The binder covers a patch of the crossover junction endodeoxyribonuclease RuvC made of helices, their adjoining loops and the edge of a strand, where hydrophobic side chains lie among arginines and exposed backbone. Everything said here about structure and binding comes from computation, and none of it from experiment.

Target sequence: MRILGIDPGLRVTGFGVIDQSGHTLSYVASGVIKTADADLPSRLGTIFEGISTLIRQHSPDQSAIEKVFVNVNPQSTLLLGQARGAAICGLVAGGVPVAEYTALQLKQAVVGYGRATKEQMQQMVVRLLNLSGVPGTDAADALGMAICHAHGGTTLSTLGGIAPSLAKKGLRVRRGRLVG

Starting 75-residue minibinder: MSEEEKEVDKLLEELEKELNKLRRKAKNGEITEEELEDEKAKLWQRMIKKASKLPNKYFQRFHRLGLALFKTKVQ

Modelled complex:
């Protein structure tokens, strides 16, 4: 299964592509779509076309994108929402299913807890995918989104449901650790 | 079983043991919820450092199963 992760941004949208075979994750590609020095319609068009190109090049089976929260700056949030909308439209027009995750879900799935730093995220992405260099922040977040989606395809209850329930008294993970 | 598989199992057992100690301390009021999260972060960093010596396949296995342990609740 091939997963396309997207880190939306009006000026810079990160992308990351991984392959999942069983429980093994493999790096395919990563980078950014840049829209600098353009009006808003042209920037959204560039994001849409960039996503369409990625779909043609990599043929992803599924995609993952970060949820947007209204937070500190309403204008910034609105512009990010528009960039995200353009990316989602590109994915939908390309026939790629879209899953959505929060920044908290991303950090928990990749680093293991919600207060992870950007450096910890980047370092874990490099290690998990055995990368030779550190991707830029936007590409690293997009790869992290794809990893988050790969873990989201296996529920925690499935991973631990047999071994923890059998060990309900012992509180120990046994041989194979939640694999049973 | 390969030596790498044995090492993954050993690291997961260590992680579970240490995590359960921390969770009991929090449940018993010996540490706060904030202190629990700080100690879990330190524990995870130590375990990741130990697991980083493994080939990538086994590191991915430790990472995946270790994260599942973090989400297991103590009754």
């Amino acid at each position: 299964m091939r997963i396309l992760g997207i880190d939306p941004g009006l000026r810079v949208t990160g992308f990351g592509v991984i392959d999942q075979s069983g429980h093994t994750l493999s790096y395919v590609a990563s980078g950014v779509i840049k829209t600098a020095d353009a009006d808003l319609p042209s920037r959204l068009g560039t994001i849409f076309e960039g996503i369409s190109t990625l779909i043609r090049q990599h043929s992803p089976d599924q995609s993952a994108i970060e949820k947007v929260f209204v937070n500190v700056n309403p204008q910034s949030t609105l512009l990010l929402g528009q960039a995200r909308g353009a990316a989602i439209c590109g994915l939908v027009a390309g026939g790629v299913p879209v899953a959505e995750y929060t920044a908290l879900q991303l950090k928990q799935a990749v680093v293991g807890y919600g207060r992870a730093t950007k450096e910890q995220m980047q370092q874990m992405v490099v290690r998990l995918l055995n990368l030779s260099g550190v991707p830029g922040t936007d590409a690293a977040d997009a790869l992290g989104m794809a990893i988050c989606h790969a873990h989201g395809g296996t529920t925690l209850s499935t991973l631990g449901g047999i071994a923890p329930s059998l060990a309900k008294k012992g509180l120990r993970v046994r041989r194979g650790r939640l694999v049973g | 079983m390969s030596e790498e598989e044995k090492e993954v199992d050993k690291l997961l057992e260590e992680l579970e043991k240490e995590l359960n100690k921390l969770r009991r301390k929090a449940k018993n009021g010996e540490i706060t919820e904030e202190e629990l999260e700080d100690e879990k972060a330190k524990l995870w960093q130590r375990m990741i450092k130990k697991a980083s010596k493994l080939p990538n396949k086994y590191f991915q296995r430790f990472h995946r199963l270790g994260l599942a342990l973090f989400k297991t609740k103590v009754q």

The binder's second helix runs past target Y113 and R115 toward M124 and R127, while its third lies over target V110, M124 and L128 and reaches H23 and L25. Each mutant is built on, and compared with, the best design so far, the incumbent.

## Mutant 1: F59W/A68T

The F59W/A68T change seems to hurt predicted binding badly. Binder F59 sits against target M124, R127 and L128. Tryptophan reaches the same residues, but the binder shifts, and T68 loses the contact alanine made with target L159. The larger ring may fit poorly, although either replacement could be responsible.

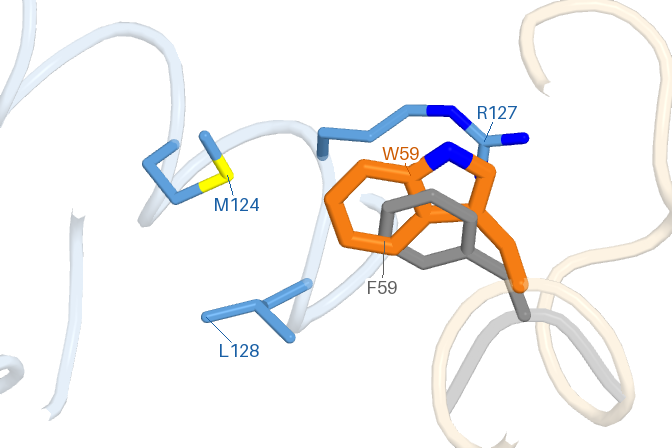
F59W beside target M124, R127 and L128, with the old side chain gray, the new one orange and target residues blue. Only one of the repeated predictions is pictured each time, with dashes for its possible hydrogen bonds; some don't hold up in repeat predictions, and the text doesn't count them.

## Mutant 2: A41L/H63R/L65Q

Predicted affinity following A41L/H63R/L65Q falls far below the incumbent's. No reliable bound arrangement emerges, so only the old contacts can guide us. Binder A41 rests on target Y113, and L65 only grazes target L178. Binder H63 hydrogen-bonds to the target's V110 backbone and nestles among V110, M124 and L128. A long, charged arginine in that greasy site is my main suspect.

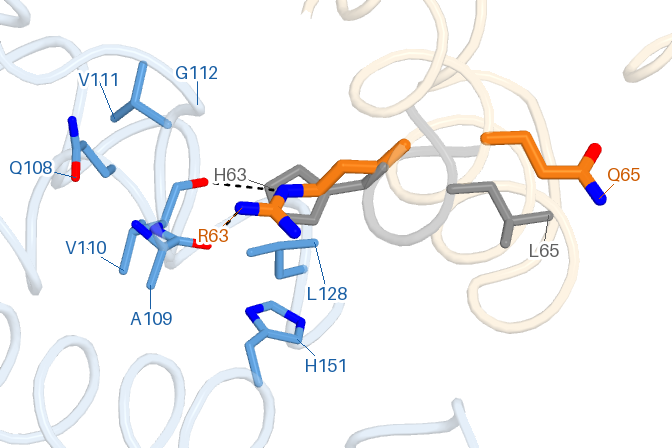
H63R and L65Q, shown with target residues including V110, L128 and H151.

## Mutant 3: E16K/N56D

If the binder is edited by E16K/N56D, it is expected to bind much less strongly. Position 16 has little contact before or after. Binder N56 hydrogen-bonds to the target's L128 backbone; aspartate trades this for a salt bridge to target R127 and a hydrogen bond to N130. Unlike asparagine, its side chain cannot donate to a backbone carbonyl, which may outweigh the new charge pair.

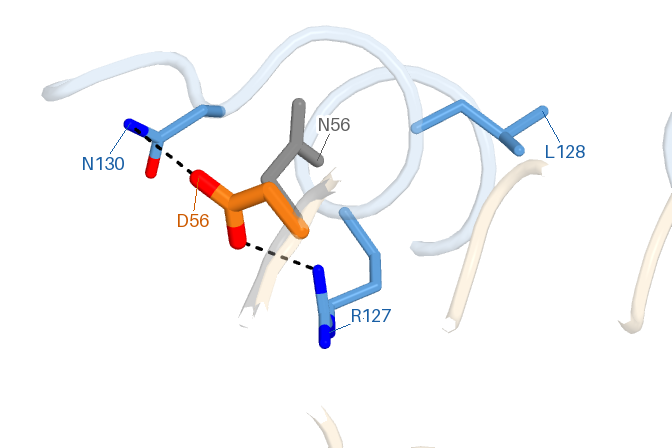
N56D with target R127, L128 and N130.

## Mutant 4: E34Q/L65M

The E34Q/L65M change seems to do little to predicted binding. Binder E34 and L65 merely brush target R115 and L178, respectively, and neither successor holds a contact. As the binder shifts, its W44 gains target G112 and its D38 loses the salt bridge to target R115. Both edited positions look peripheral, and the starting design stays.

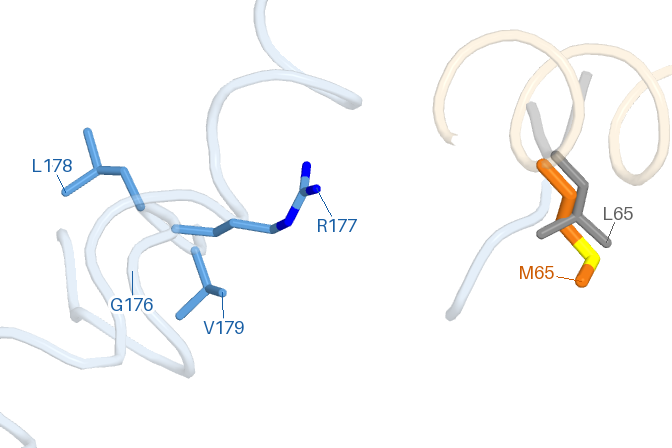
L65M beside target residues G176 to V179.

## Mutant 5: L54H/L65R

Modelled affinity decreases following L54H/L65R. Binder residue 54, in the loop between the second and third helices, keeps its backbone hydrogen bond to target R127, while R65 finds no lasting partner. The contacts leave the loss unexplained; perhaps leucine helps shape the loop, or arginine is unwelcome near the target's basic tail.

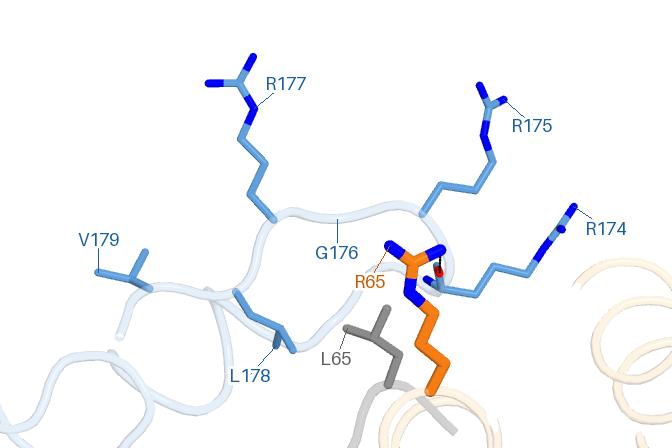
L65R alongside target R174 to V179.

## Mutant 6: E13A/R64A

Edited by E13A/R64A, the binder is predicted to bind less strongly. Position 13, on the first helix, has no persistent contact either way. Binder R64 lies against target H23, whereas alanine scarcely reaches H23 or H151. Losing that long side chain probably matters, despite new contacts from binder W44, Q45 and H63.

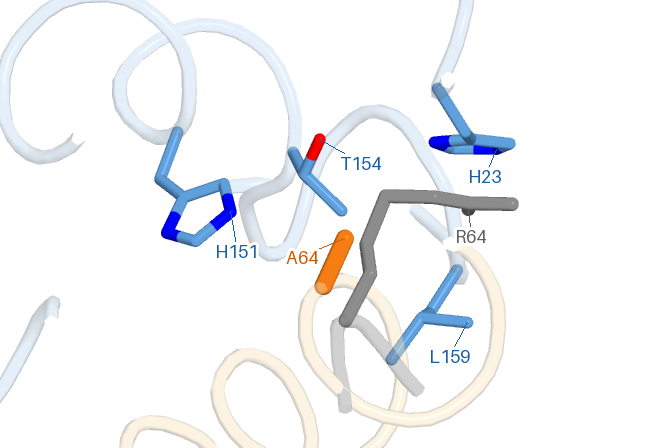
R64A with target H23, H151, T154 and L159.

## Mutant 7: S52D/A68K/F70M

The S52D/A68K/F70M change seems to help predicted binding. At the end of the binder's second helix, D52 keeps serine's backbone hydrogen bond to target R127 and adds a salt bridge to it. Binder residue 68 moves from target L159 to L171, and M70, like the phenylalanine, only skims target G112. Binder W44 gains G112, while D38 loses its bridge to target R115.

The new charge pair is an attractive explanation, but the credit belongs to the set. All three replacements are carried forward in the new incumbent.

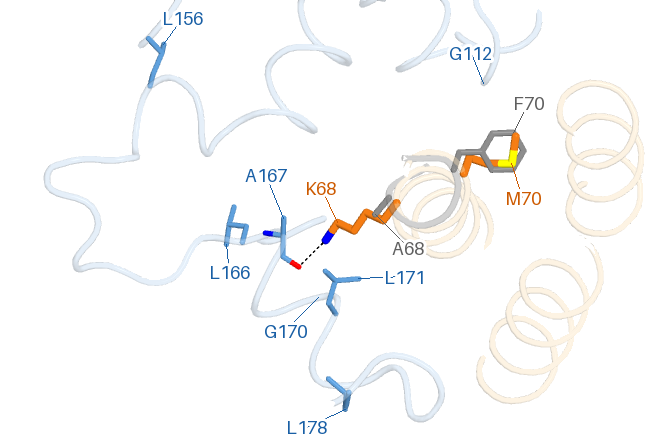
A68K and F70M among target residues including G112, L156 and L171.

## Mutant 8: E13D/Q45H/F59W

Against the new incumbent, computed affinity following E13D/Q45H/F59W drops sharply. Position 13 remains out of contact. Binder Q45 hydrogen-bonds to and leans on target Y113, and histidine does neither. W59 again meets target M124, R127 and L128 with the binder displaced. Tryptophan has now appeared in two large predicted losses, though here the broken Y113 contact could also be to blame.

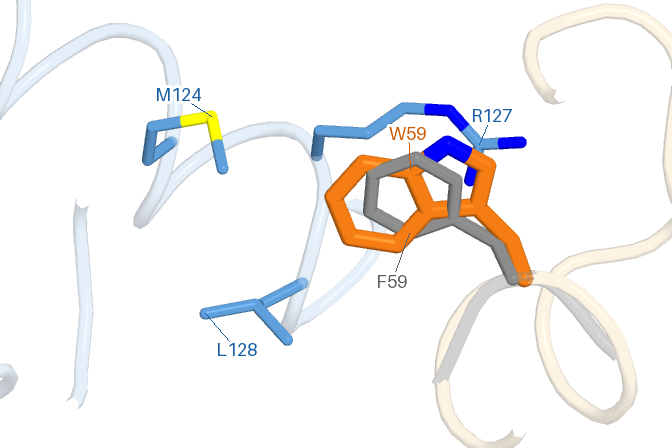
F59W against target M124, R127 and L128.

## Mutant 9: L67V/K71A

With L67V/K71A, the binder is expected to bind more strongly. Binder L67 lies on target A109; the shorter valine only lightly touches Q108, A109, G112 and H151. Binder K71 has no stable partner in the incumbent, but alanine settles against target Q108. Binder W44 picks up target Y113, and N56 lets go of target N130.

Smaller side chains may let this end of the third helix seat better. The pair is kept, making this mutant the incumbent.

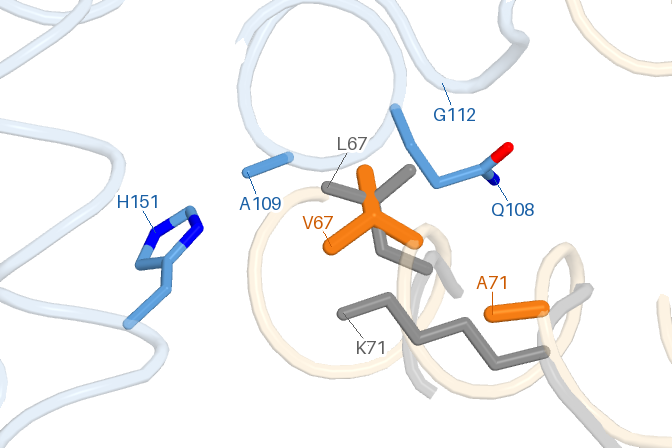
L67V and K71A facing target Q108, A109, G112 and H151.

## Mutant 10: E37L/L54A/R64Q

The E37L/L54A/R64Q change seems to hurt binding in the model. Binder residue 37 loses a marginal contact with target R115, and A54 retains the backbone bond to target R127. Binder Q64 preserves arginine's packing on target H23 and H151 and adds hydrogen bonds to H23 and T154. These richer contacts do not account for the decline, though both L54 and R64 have been replaced in weaker mutants before.

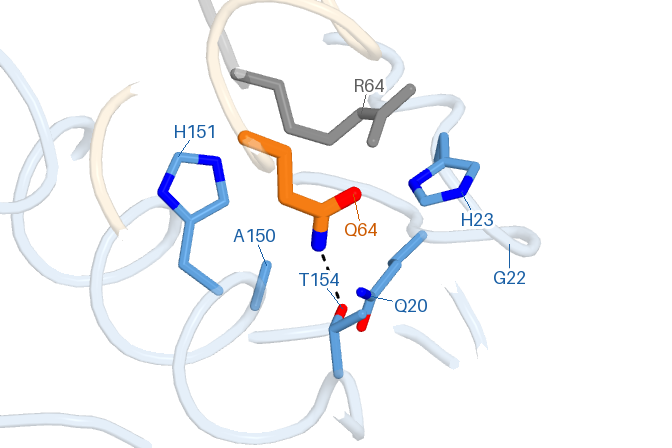
R64Q with target residues including H23, H151 and T154.

## Mutant 11: E13Y/E16R

Predicted affinity is roughly maintained following E13Y/E16R. Neither glutamate on the binder's first helix holds the target, and Y13 does not either. Binder R16 comes near the like charge of target R172 with no evident net cost. The incumbent stays.

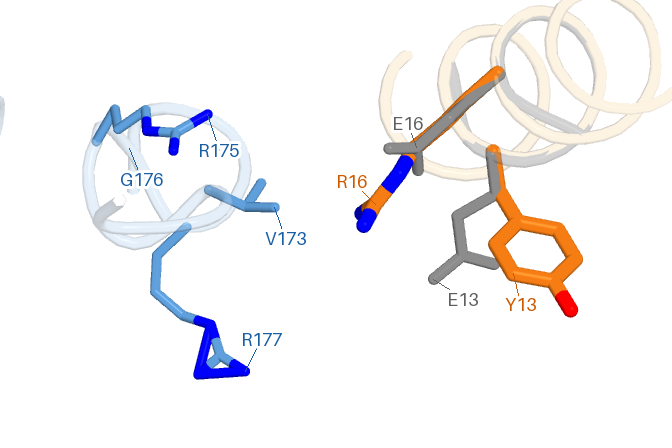
E16R and E13Y with target V173, R175, G176 and R177.

## Mutant 12: E16F/E37T/F59H

Given E16F/E37T/F59H, the binder is predicted to bind far less strongly. Binder F16 gathers target L159, L166, L171 and L178, while T37 gives up a faint contact with target R115. Binder H59 keeps target R127 but loses M124 and L128, plausibly because it is smaller and more polar than phenylalanine. The binder shifts, breaking the Q45 hydrogen bond to target Y113 and the backbone bonds from D52 and L54 to target R127. The new hydrophobic patch does not appear to compensate.

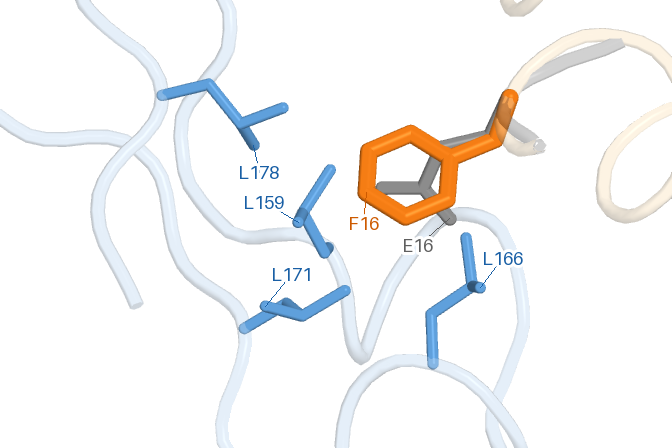
E16F with target L159, L166, L171 and L178, the old binder superposed on the new pose.

## Mutant 13: E34T/E37R

The E34T/E37R change seems to leave predicted binding where it was. Both binder glutamates only graze target R115, and their successors make no lasting contact. Even a charge reversal is tolerated, suggesting that these acids contribute little. Neither replacement is kept.

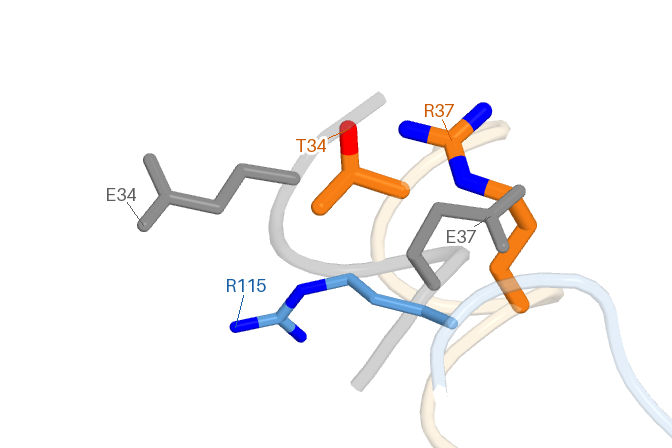
E37R and E34T near target R115.

## Mutant 14: E34A/D38Y/A41V

Computed affinity following E34A/D38Y/A41V stays close to the incumbent's. Binder D38 has its salt bridge to target R115 back in the incumbent, and tyrosine removes it; A34 also loses touch with R115. Binder V41 rests on target Y113 as alanine did. A bridge that comes and goes between models may be worth little, unless valine offsets its loss. The incumbent is unchanged.

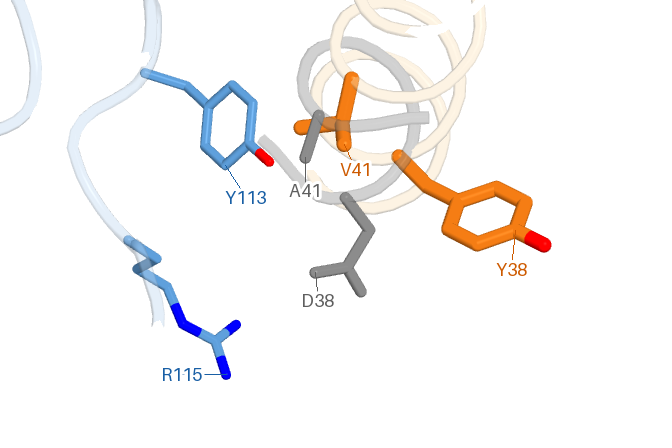
A41V and D38Y with target Y113 and R115.

## Mutant 15: E16W/H63L

If edited by E16W/H63L, the binder is expected to bind much more weakly. Binder L63 still meets target M124 and L128 but loses V110, including the backbone hydrogen bond that a leucine side chain cannot make. Binder W16 reaches target L166, L171 and L178, and the shifted binder gains other contacts nearby while its Q45 loses the bond to target Y113. Hydrophobicity alone seems insufficient at 63, though an aromatic at 16 may also pull the binder out of register.

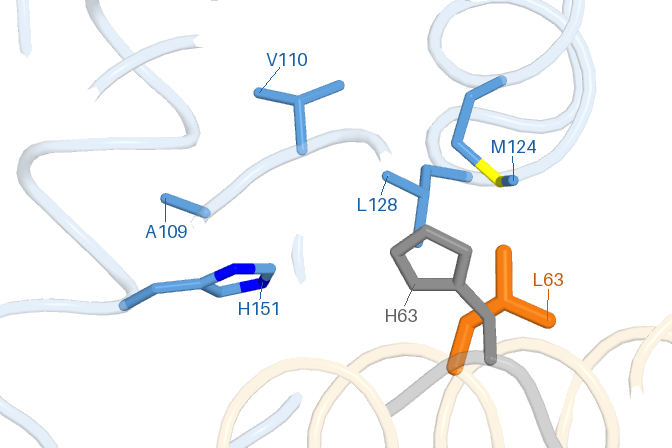
H63L with target A109, V110, M124, L128 and H151.

## Mutant 16: D52S/N56Q/K68E

The D52S/N56Q/K68E change seems to weaken predicted binding. Returning binder residue 52 to serine removes the salt bridge to target R127 and leaves the backbone bond. Binder Q56 keeps asparagine's hydrogen bonds to target R127 and L128, adding the R127 backbone and contact with N130. Binder E68 hydrogen-bonds to target T155, where lysine only brushed L156. A loss despite these additions supports a role for D52, without isolating it.

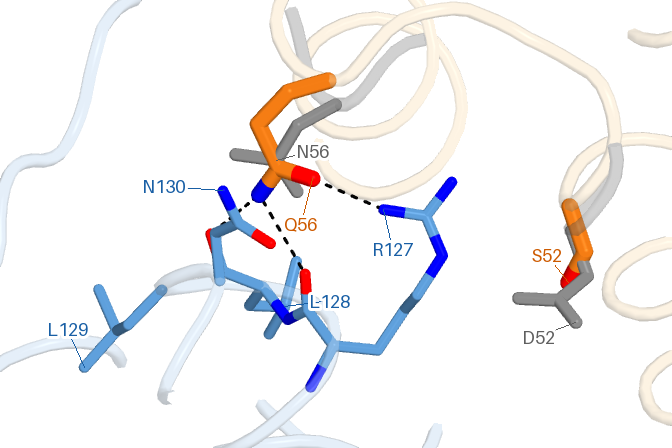
N56Q and D52S beside target residues R127 to N130.

## Mutant 17: K10N/E13D

Modelled affinity is essentially maintained following K10N/E13D. Both positions lie on the binder's first helix, with no sustained target contact before or after, and the incumbent stays. This also makes E13D an unlikely cause of the loss in mutant 8.

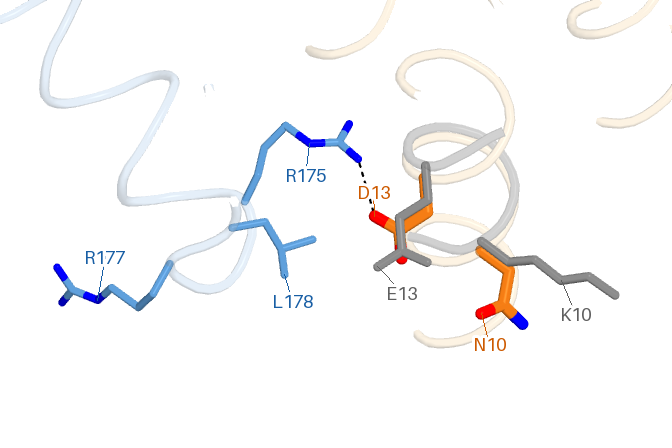
E13D and K10N with target R175, R177 and L178.

## Mutant 18: E13H/A41L/A71I

Edited by E13H/A41L/A71I, the binder is predicted to bind less strongly. Binder H13 makes no firm contact, while L41 and I71 meet target Y113 and Q108, just as the alanines did. The binder shifts, however, and its Q45 loses the hydrogen bond to Y113. The extra bulk at either site may hold the helices off the surface.

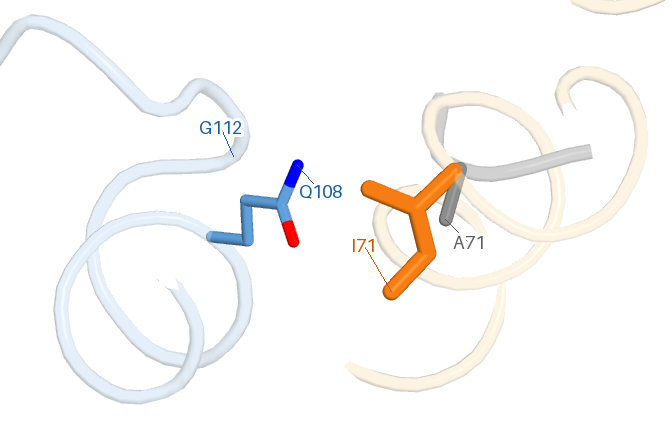
A71I with target Q108 and G112.

## What the target wants

The best design is mutant 9, which carries S52D/L67V/A68K/F70M/K71A. Its interface is modelled with confidence, and it is predicted to bind better than the start.

Final sequence: MSEEEKEVDKLLEELEKELNKLRRKAKNGEITEEELEDEKAKLWQRMIKKADKLPNKYFQRFHRLGVKLMATKVQ

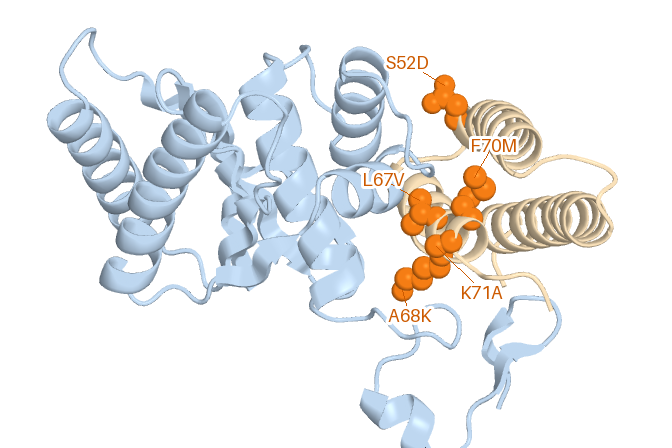
The final complex, with the target pale blue, the binder pale orange and side chains that differ from the start as orange spheres.

Every mutant combines replacements, so individual preferences are inferences. At the centre, the predictions favor binder F59 and H63 over the target's hydrophobic V110, M124 and L128, with I48 also on M124. Phenylalanine seems the best size tried at 59, while histidine at 63 offers both packing and a hydrogen bond to the target backbone. Every mutant altering either is predicted to be far worse.

Around this core, they favor polar groups matched to specific partners: an acid at binder 52 for target R127, asparagine at 56 for R127 and the L128 backbone, and glutamine at 45 for Y113. They also favor retaining binder L54 in the loop and R64 against target H23 and H151. Binder W44, on target V111 to Y113, and Q60, bonded to the target's L25 and L128 backbones, belong to the final interface but are never varied.

Small side chains are preferred toward the ends: alanine or valine at binder 41 against target Y113, and V67 with A71 near target Q108 and A109. Binder positions 10, 13, 34, 37 and 38 appear fairly permissive. The predictions argue against aspartate at 56, added bulk at 41 and 71 together, and aromatics at 16 that reach the target's C-terminal leucines while central contacts are given up.